# Mutating a minibinder against a polymerase nucleotidyl transferase domain

The target is a polymerase nucleotidyl transferase domain-containing protein from the Rhizobium/Agrobacterium group.

Target sequence: MTTRLDRRQVIERLRDDAEAVRSCGATSLYVYGSVARDEAVTTSDIDLFIDYDPASRFNAFDLIGIKLMLEKHLETPVDITTRDGLHPQLKASIEASAVRVF

Starting binder sequence: SEIIKKLKWFIEAFRKFARGKSLREAIEKDPDFFDELKELLDKVAEASPDPEYEKKKYKAAVESLEKNIDNKKLIKLFIAALEQLLEELESQ

This is the structural model for those sequences.
Amino acid sequence: MTTRLDRRQVIERLRDDAEAVRSCGATSLYVYGSVARDEAVTTSDIDLFIDYDPASRFNAFDLIGIKLMLEKHLETPVDITTRDGLHPQLKASIEASAVRVF
Amino acid sequence: SEIIKKLKWFIEAFRKFARGKSLREAIEKDPDFFDELKELLDKVAEASPDPEYEKKKYKAAVESLEKNIDNKKLIKLFIAALEQLLEELESQ
């Protein structure tokens, strides 16, 4: 029997890192996928997307930095992208079900 | 430029790895692969407004990939990052 990851606990831990995530250039952070549906198990990746200031120098190296920092703190794999980096066929459904962390 | 040519080479190499070509086998044949990538990215960082910050960011990313060479999601994110750098350099 696979142990579940509680959505509230994951979001609370992500909020603890909010200032660090902002300092890497994110203006928002959302969780989606199995965690957002409260269906995640301990082997699940944490699926995230962010917004950023398009006038900034934010790029995918900043995404890698956020991923590494969060994986270190959460001790769980993180799959992170930008809002515009969401798969086009899934973007609307992901945005509708996503939970805003900050 | 030489930086742009090398960057394009690395992007294509990583695209092949994302499609299934073994990165592990490529590293065995070219043990300097990641050192050459770091050197290239250091040169890109020198042209940025904050070279030391960019160098730290690039180094951390490359070292993470070195530790996780079978991670296709990380490889794809790295390709996106390199493509953004190429676009910036080509727009100058």
């Amino acid at each position: 029997m696979t142990t579940r990851l509680d959505r509230r606990q994951v979001i609370e831990r992500l909020r603890d890192d909010a200032e660090a995530v902002r300092s890497c250039g994110a203006t928002s952070l959302y969780v989606y996928g199995s965690v957002a549906r409260d269906e995640a198990v301990t082997t699940s990746d944490i699926d995230l997307f962010i917004d950023y200031d398009p006038a900034s120098r934010f790029n995918a190296f900043d995404l890698i930095g956020i991923k590494l920092m969060l994986e270190k703190h959460l001790e769980t794999p993180v799959d992170i992208t930008t809002r515009d980096g969401l798969h086009p066929q899934l973007k609307a459904s992901i945005e509708a079900s996503a939970v805003r962390v900050f | 430029s030489e930086i742009i040519k090398k960057l394009k080479w690395f992007i294509e190499a990583f695209r092949k790895f994302a499609r299934g070509k073994s990165l592990r086998e490529a590293i065995e044949k070219d043990p300097d692969f990641f050192d050459e990538l770091k050197e290239l990215l250091d040169k890109v960082a020198e042209a940025s407004p904050d070279p030391e910050y960019e160098k730290k960011k690039y180094k951390a990313a490359v070292e993470s990939l070195e530790k996780n060479i079978d991670n296709k999601k990380l490889i794809k994110l790295f390709i996106a990052a390199l493509e953004q750098l190429l676009e910036e350099l080509e727009s100058q």

All structures and binding effects here are predictions drawn from modelled interfaces, not measurements.

## Q84V

Q: Binder Q84, in helix 5, rests against target N59 and hydrogen-bonds to the backbone of target A60. What does valine do here?

A: The mutant is predicted to bind far worse, so the starting design remains the current lead. V84 makes no lasting contact, probably because it lacks both glutamine's reach and its hydrogen-bonding amide.

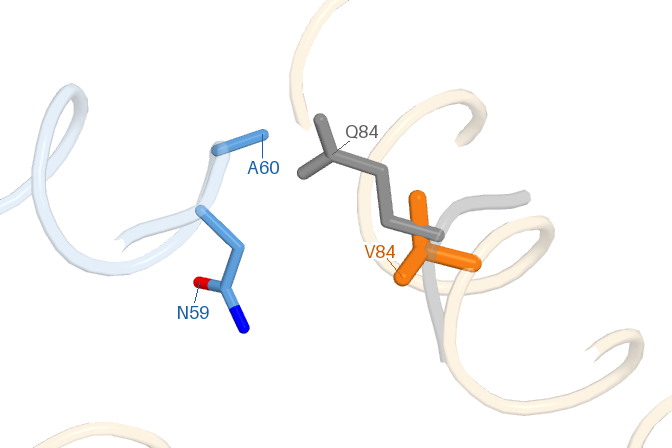
Q84V with target N59 and A60, showing the old side chain in gray, the new in orange and target residues in blue. Each close-up shows one of several predicted models, with close polar atoms joined by dashes; only those that persist from model to model count as bonds in the text.

## E54R

Q: Binder E54, in helix 4, only grazes target R57. How does reversing its charge play out?

A: Predicted binding is worse, and the mutation is dropped. R54 brushes target R57 and N59, while binder D50 gains packing and a salt bridge with that arginine. Placing another positive charge nearby may outweigh this gain.

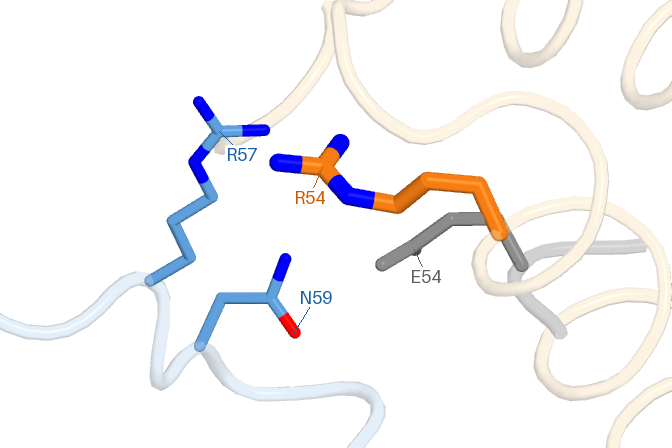
E54R with target R57 and N59.

## A61G + L77R

Q: Binder A61, in helix 4, sits against target F61 and I64, while binder L77, in helix 5, meets target L63 and I64. What happens when both change?

A: This mutant is predicted to bind far worse and is discarded. It has no reliable modelled placement. Glycine removes a methyl group and can loosen a helix, while arginine brings charge to a hydrophobic patch, so either could be responsible.

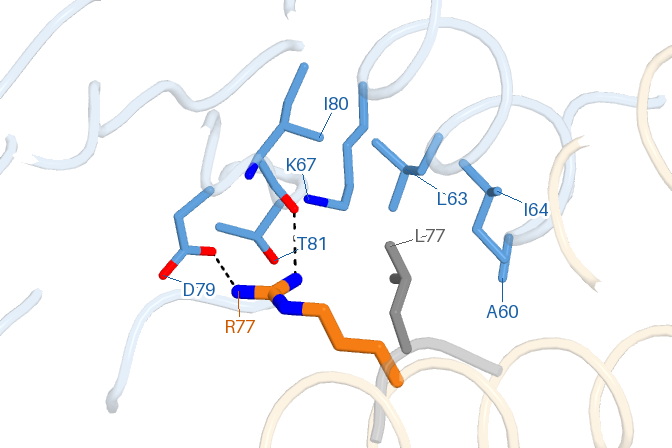
L77R with target A60, L63, I64, K67, D79, I80 and T81.

## A81V

Q: Binder A81, in helix 5, lies against target A60 and F61. What follows from a larger hydrophobic side chain?

A: Binding is predicted to be far worse, and alanine stays. No convincing complex emerges, which suggests that the fit is too close for a branched side chain.

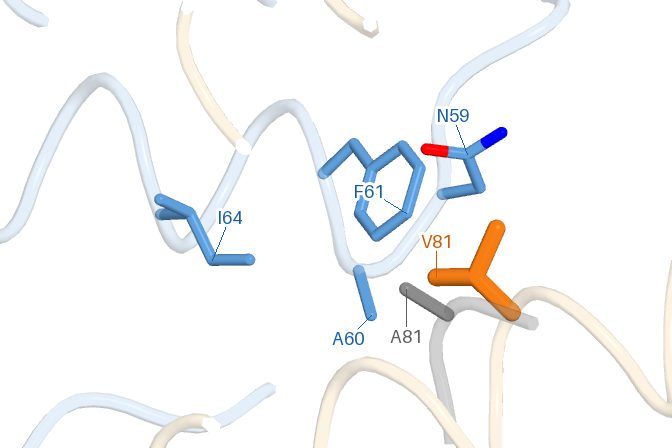
A81V with target N59, A60, F61 and I64.

## K57R + L74I

Q: Binder K57, in helix 4, touches target F61 and D62 and forms a salt bridge with the aspartate. Binder L74, in helix 5, leans on target K67. How do these conservative mutations fare?

A: The pair is predicted to bind worse and is not kept. Both positions retain their contacts, and the new arginine adds hydrogen bonds to target N59 and the backbone of target R57. It also approaches the positive charge of target R57. That repulsion is a possible cause, though L74I may contribute.

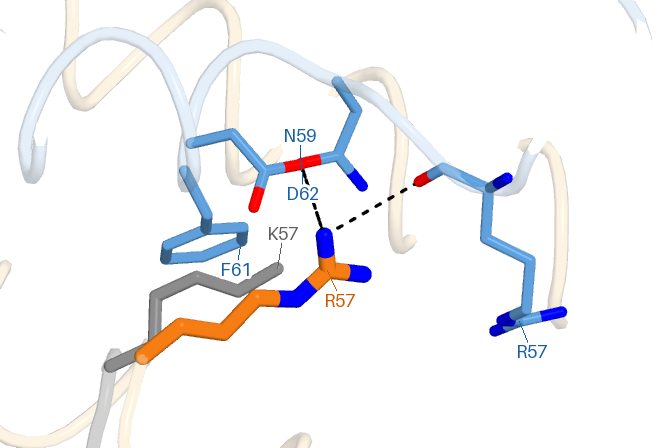
K57R with target R57, N59, F61 and D62.

## P49E + A81V

Q: Binder P49, in a loop, rests on target R57, and binder A81 adjoins target A60 and F61. What comes of pairing a glutamate with the valine?

A: Far worse binding is predicted, and the current lead stands. The binder's placement is uncertain. A81V alone has the same effect, so we learn only that P49E does not rescue it.

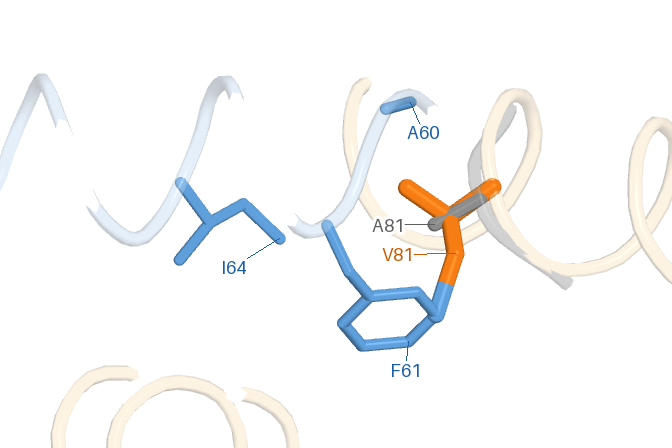
A81V with target A60, F61 and I64.

## Y53E + E54I

Q: In helix 4, binder Y53 skims target D62 and binder E54 skims target R57. What is the effect of replacing both?

A: Predicted binding is about the same, and neither mutation is adopted. Neither new residue holds a target contact, and binder K57 stops packing against target D62. The original side chains probably contribute little, although opposing effects could cancel.

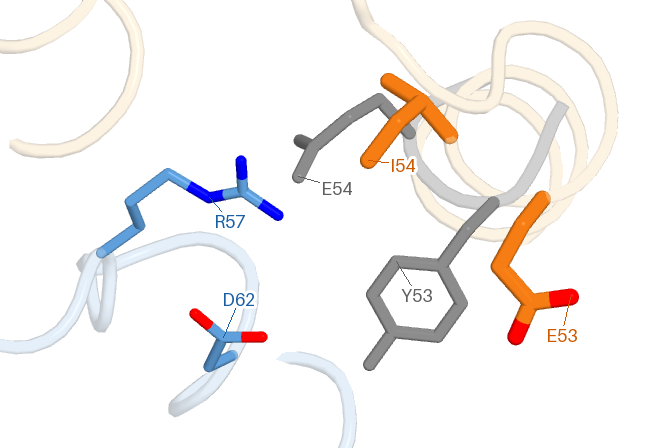
Y53E + E54I with target R57 and D62.

## K57H

Q: Binder K57 lies against target F61 and pairs its charge with target D62. How does histidine compare?

A: It is predicted to bind far worse, so lysine remains. The complex cannot be modelled with confidence. Histidine is shorter and mostly neutral, which likely costs the salt bridge.

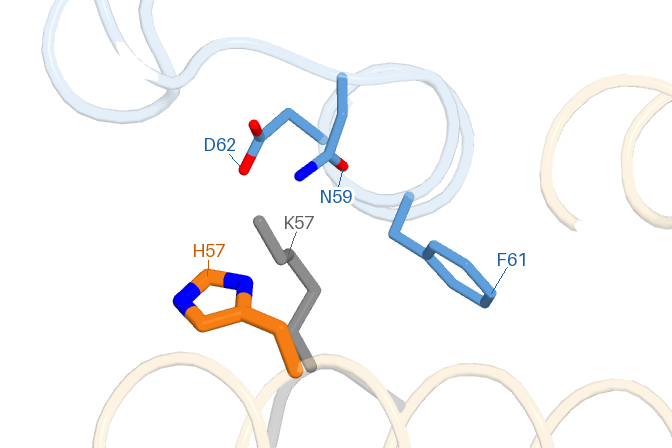
K57H with target N59, F61 and D62.

## A81V + Q84L

Q: Binder A81 contacts target A60 and F61, and binder Q84 contacts target N59 and the A60 backbone. What if this face of helix 5 becomes more hydrophobic?

A: The prediction is far worse binding, and both mutations are set aside. No dependable arrangement appears. Leucine cannot make glutamine's hydrogen bond, but A81V is enough to explain the result.

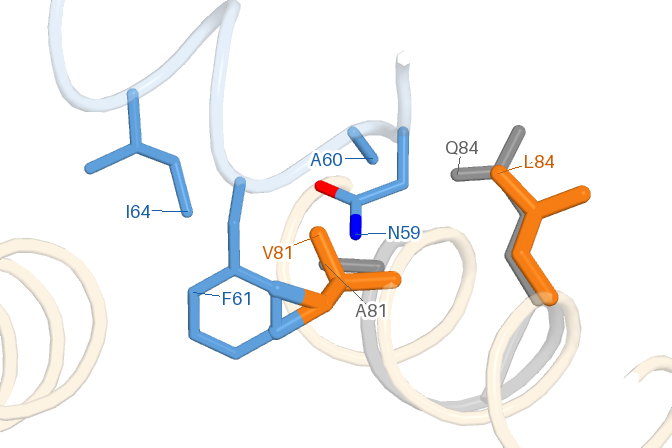
A81V + Q84L with target N59, A60, F61 and I64.

## A61D + S64L

Q: Along helix 4, binder A61 meets target F61 and I64, and binder S64 meets target L68. What do aspartate and leucine bring?

A: Together they are predicted to bind far worse and are rejected. The binding geometry is unresolved. Burying aspartate against hydrophobic residues is plausibly costly, but leucine's extra bulk could also matter.

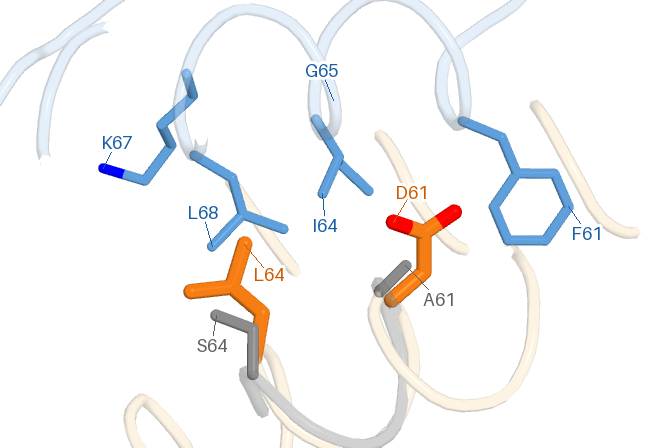
A61D + S64L with target F61, I64, G65, K67 and L68.

## A61K

Q: Binder A61 nestles against target F61 and I64. How does a long, positive side chain fare here?

A: Predicted binding is far worse, leaving the current lead unchanged. Again there is no trustworthy placement. Tested alone, this mutation suggests a snug nonpolar site, consistent with the glycine and aspartate mutants.

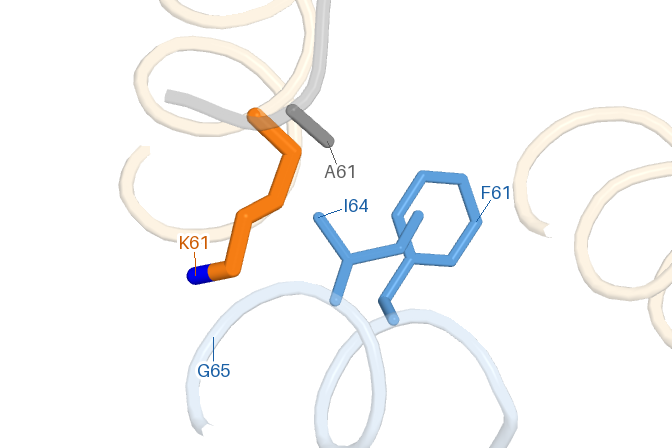
A61K with target F61, I64 and G65.

## L77T

Q: Binder L77 covers target L63 and I64. What does threonine change?

A: The mutant is predicted to bind worse, and leucine is retained. T77 still reaches target I64 but no longer L63. A smaller, more polar side chain probably covers this hydrophobic surface less well.

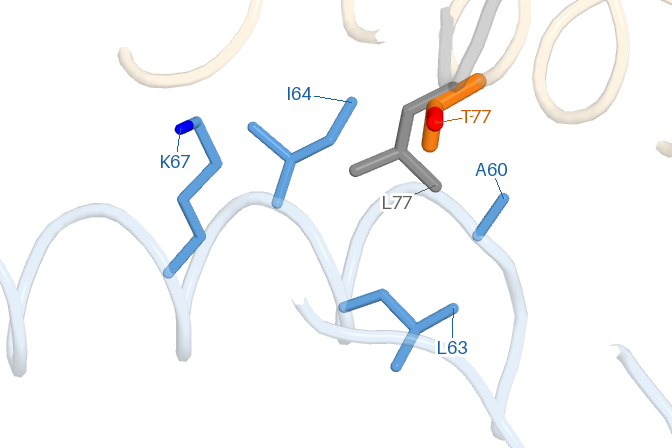
L77T with target A60, L63, I64 and K67.

## A60S

Q: Binder A60, in helix 4, has only a glancing contact with target L68. What does adding a hydroxyl do?

A: Predicted binding is essentially unchanged, and the current lead keeps alanine. Serine makes the same faint contact, suggesting a position at the interface's edge.

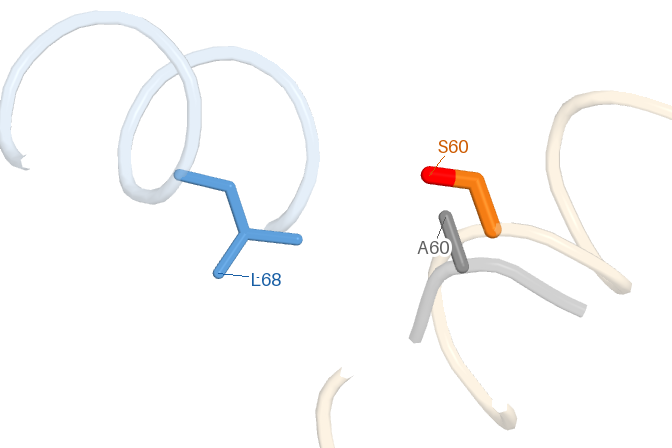
Binder A60S with target L68.

## E54D

Q: Binder E54 makes only marginal contact with target R57. What happens with the same charge on a shorter side chain?

A: This mutant is predicted to bind better and becomes the current lead. D54 forms a salt bridge with target R57, apparently because the shorter chain positions its carboxylate more suitably. That fits the earlier mutants, since neither arginine nor isoleucine can make this pairing.

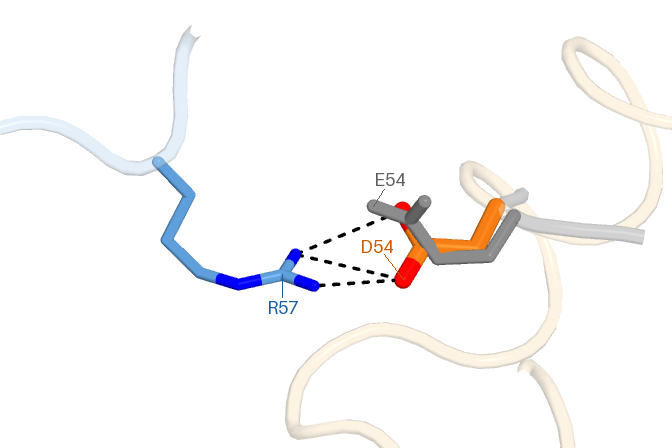
E54D with target R57.

## S64I

Q: In the current lead, now carrying E54D, binder S64 abuts target L68. What does isoleucine do opposite this leucine?

A: Binding is predicted to be worse, so serine stays. The isoleucine still touches target L68, but binder L82 loses its contact with target F61. Added bulk may shift the binder, a reading compatible with the earlier S64L double mutant.

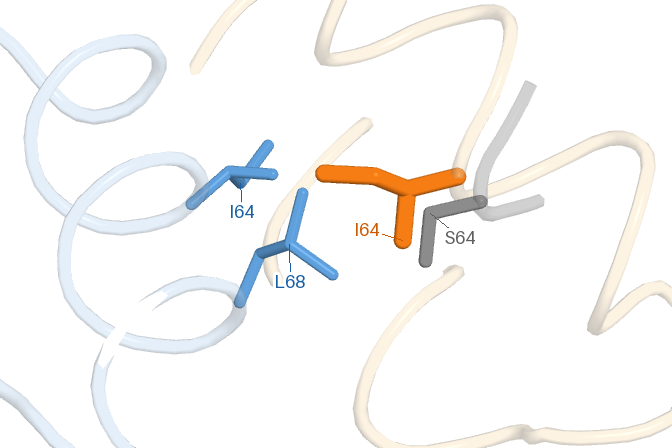
Binder S64I with target I64 and L68.

## K73Y

Q: Binder K73, in helix 5, forms salt bridges with target D45 and D79. How does tyrosine compare?

A: It is predicted to bind worse and is not carried forward. Y73 lies against target K67 and hydrogen-bonds to the backbone of target I80. Binder L74 and F78 gain contact with target I64, while binder L77 loses target L63. The new contacts apparently cannot replace the charge pairing.

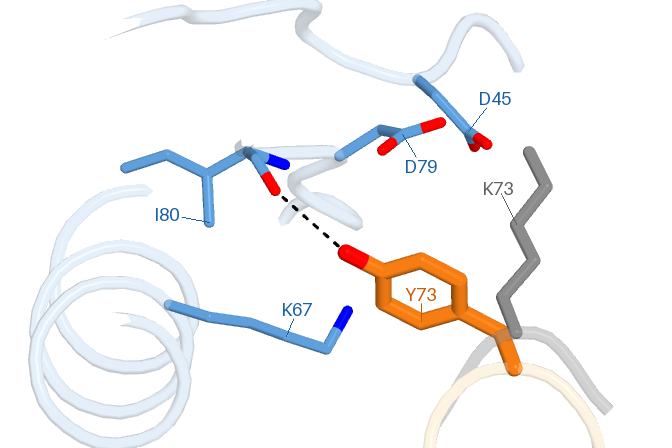
K73Y with target D45, K67, D79 and I80.

## F78V + A80Q

Q: In helix 5, binder F78 rests against target F61, and binder A80 just brushes target A60. What results from shrinking one and lengthening the other?

A: The mutant is predicted to bind better, and both mutations join E54D in the current lead. V78 only grazes target I64, while Q80 settles against target A60. Binder L74 gains target I64, and binder L77 loses target L63. Glutamine's reach or a resettling of the helix may help, but neither mutation is tested alone.

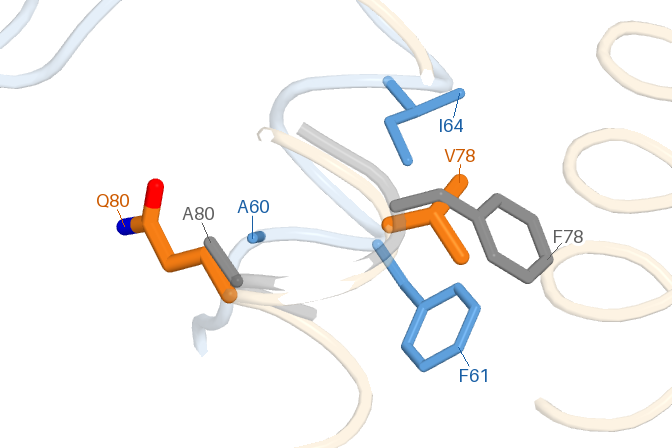
F78V + A80Q with target A60, F61 and I64.

## L74G

Q: In the current lead, binder L74 presses against target I64. What happens without its side chain?

A: Worse binding is predicted, and the mutation is dropped. G74 has no persistent target contact. Lost hydrophobic packing and a more flexible helix are both plausible causes.

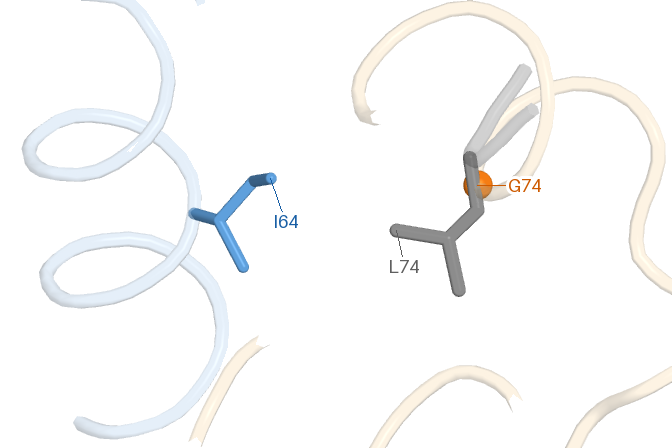
L74G with target I64.

## The resulting design

The best design overall carries E54D + F78V + A80Q. It is predicted to bind far better than the start, and its interface is modelled with confidence.

Final binder sequence: SEIIKKLKWFIEAFRKFARGKSLREAIEKDPDFFDELKELLDKVAEASPDPEYDKKKYKAAVESLEKNIDNKKLIKLVIQALEQLLEELESQ

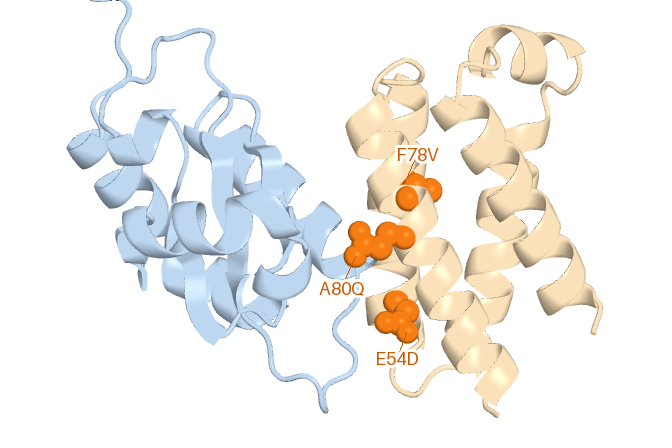
The final complex, with the target pale blue, the binder pale orange and side chains that differ from the start as orange spheres.

## What this target wants from a binder

The predictions favor a close nonpolar fit over target F61 and I64. Binder A61 and A81 appear to need alanine's small size, while leucines at binder 74 and 77 cover target I64. Binder L41, Y58, L82 and L85 also contact target F61, though none is tested by mutation.

Around this patch, the predictions favor specific polar partners: binder D54 for target R57, binder K57 for target D62, binder K73 for target D45 and D79, and binder Q84 for the backbone of target A60. Binder V78 and Q80 are supported as a pair.

They disfavor bulk at binder 61, 64 and 81, charge within the hydrophobic patch, smaller side chains at binder 74 and 77, added positive charge near target R57, and mutations that give up the lysine salt bridges or the Q84 hydrogen bond.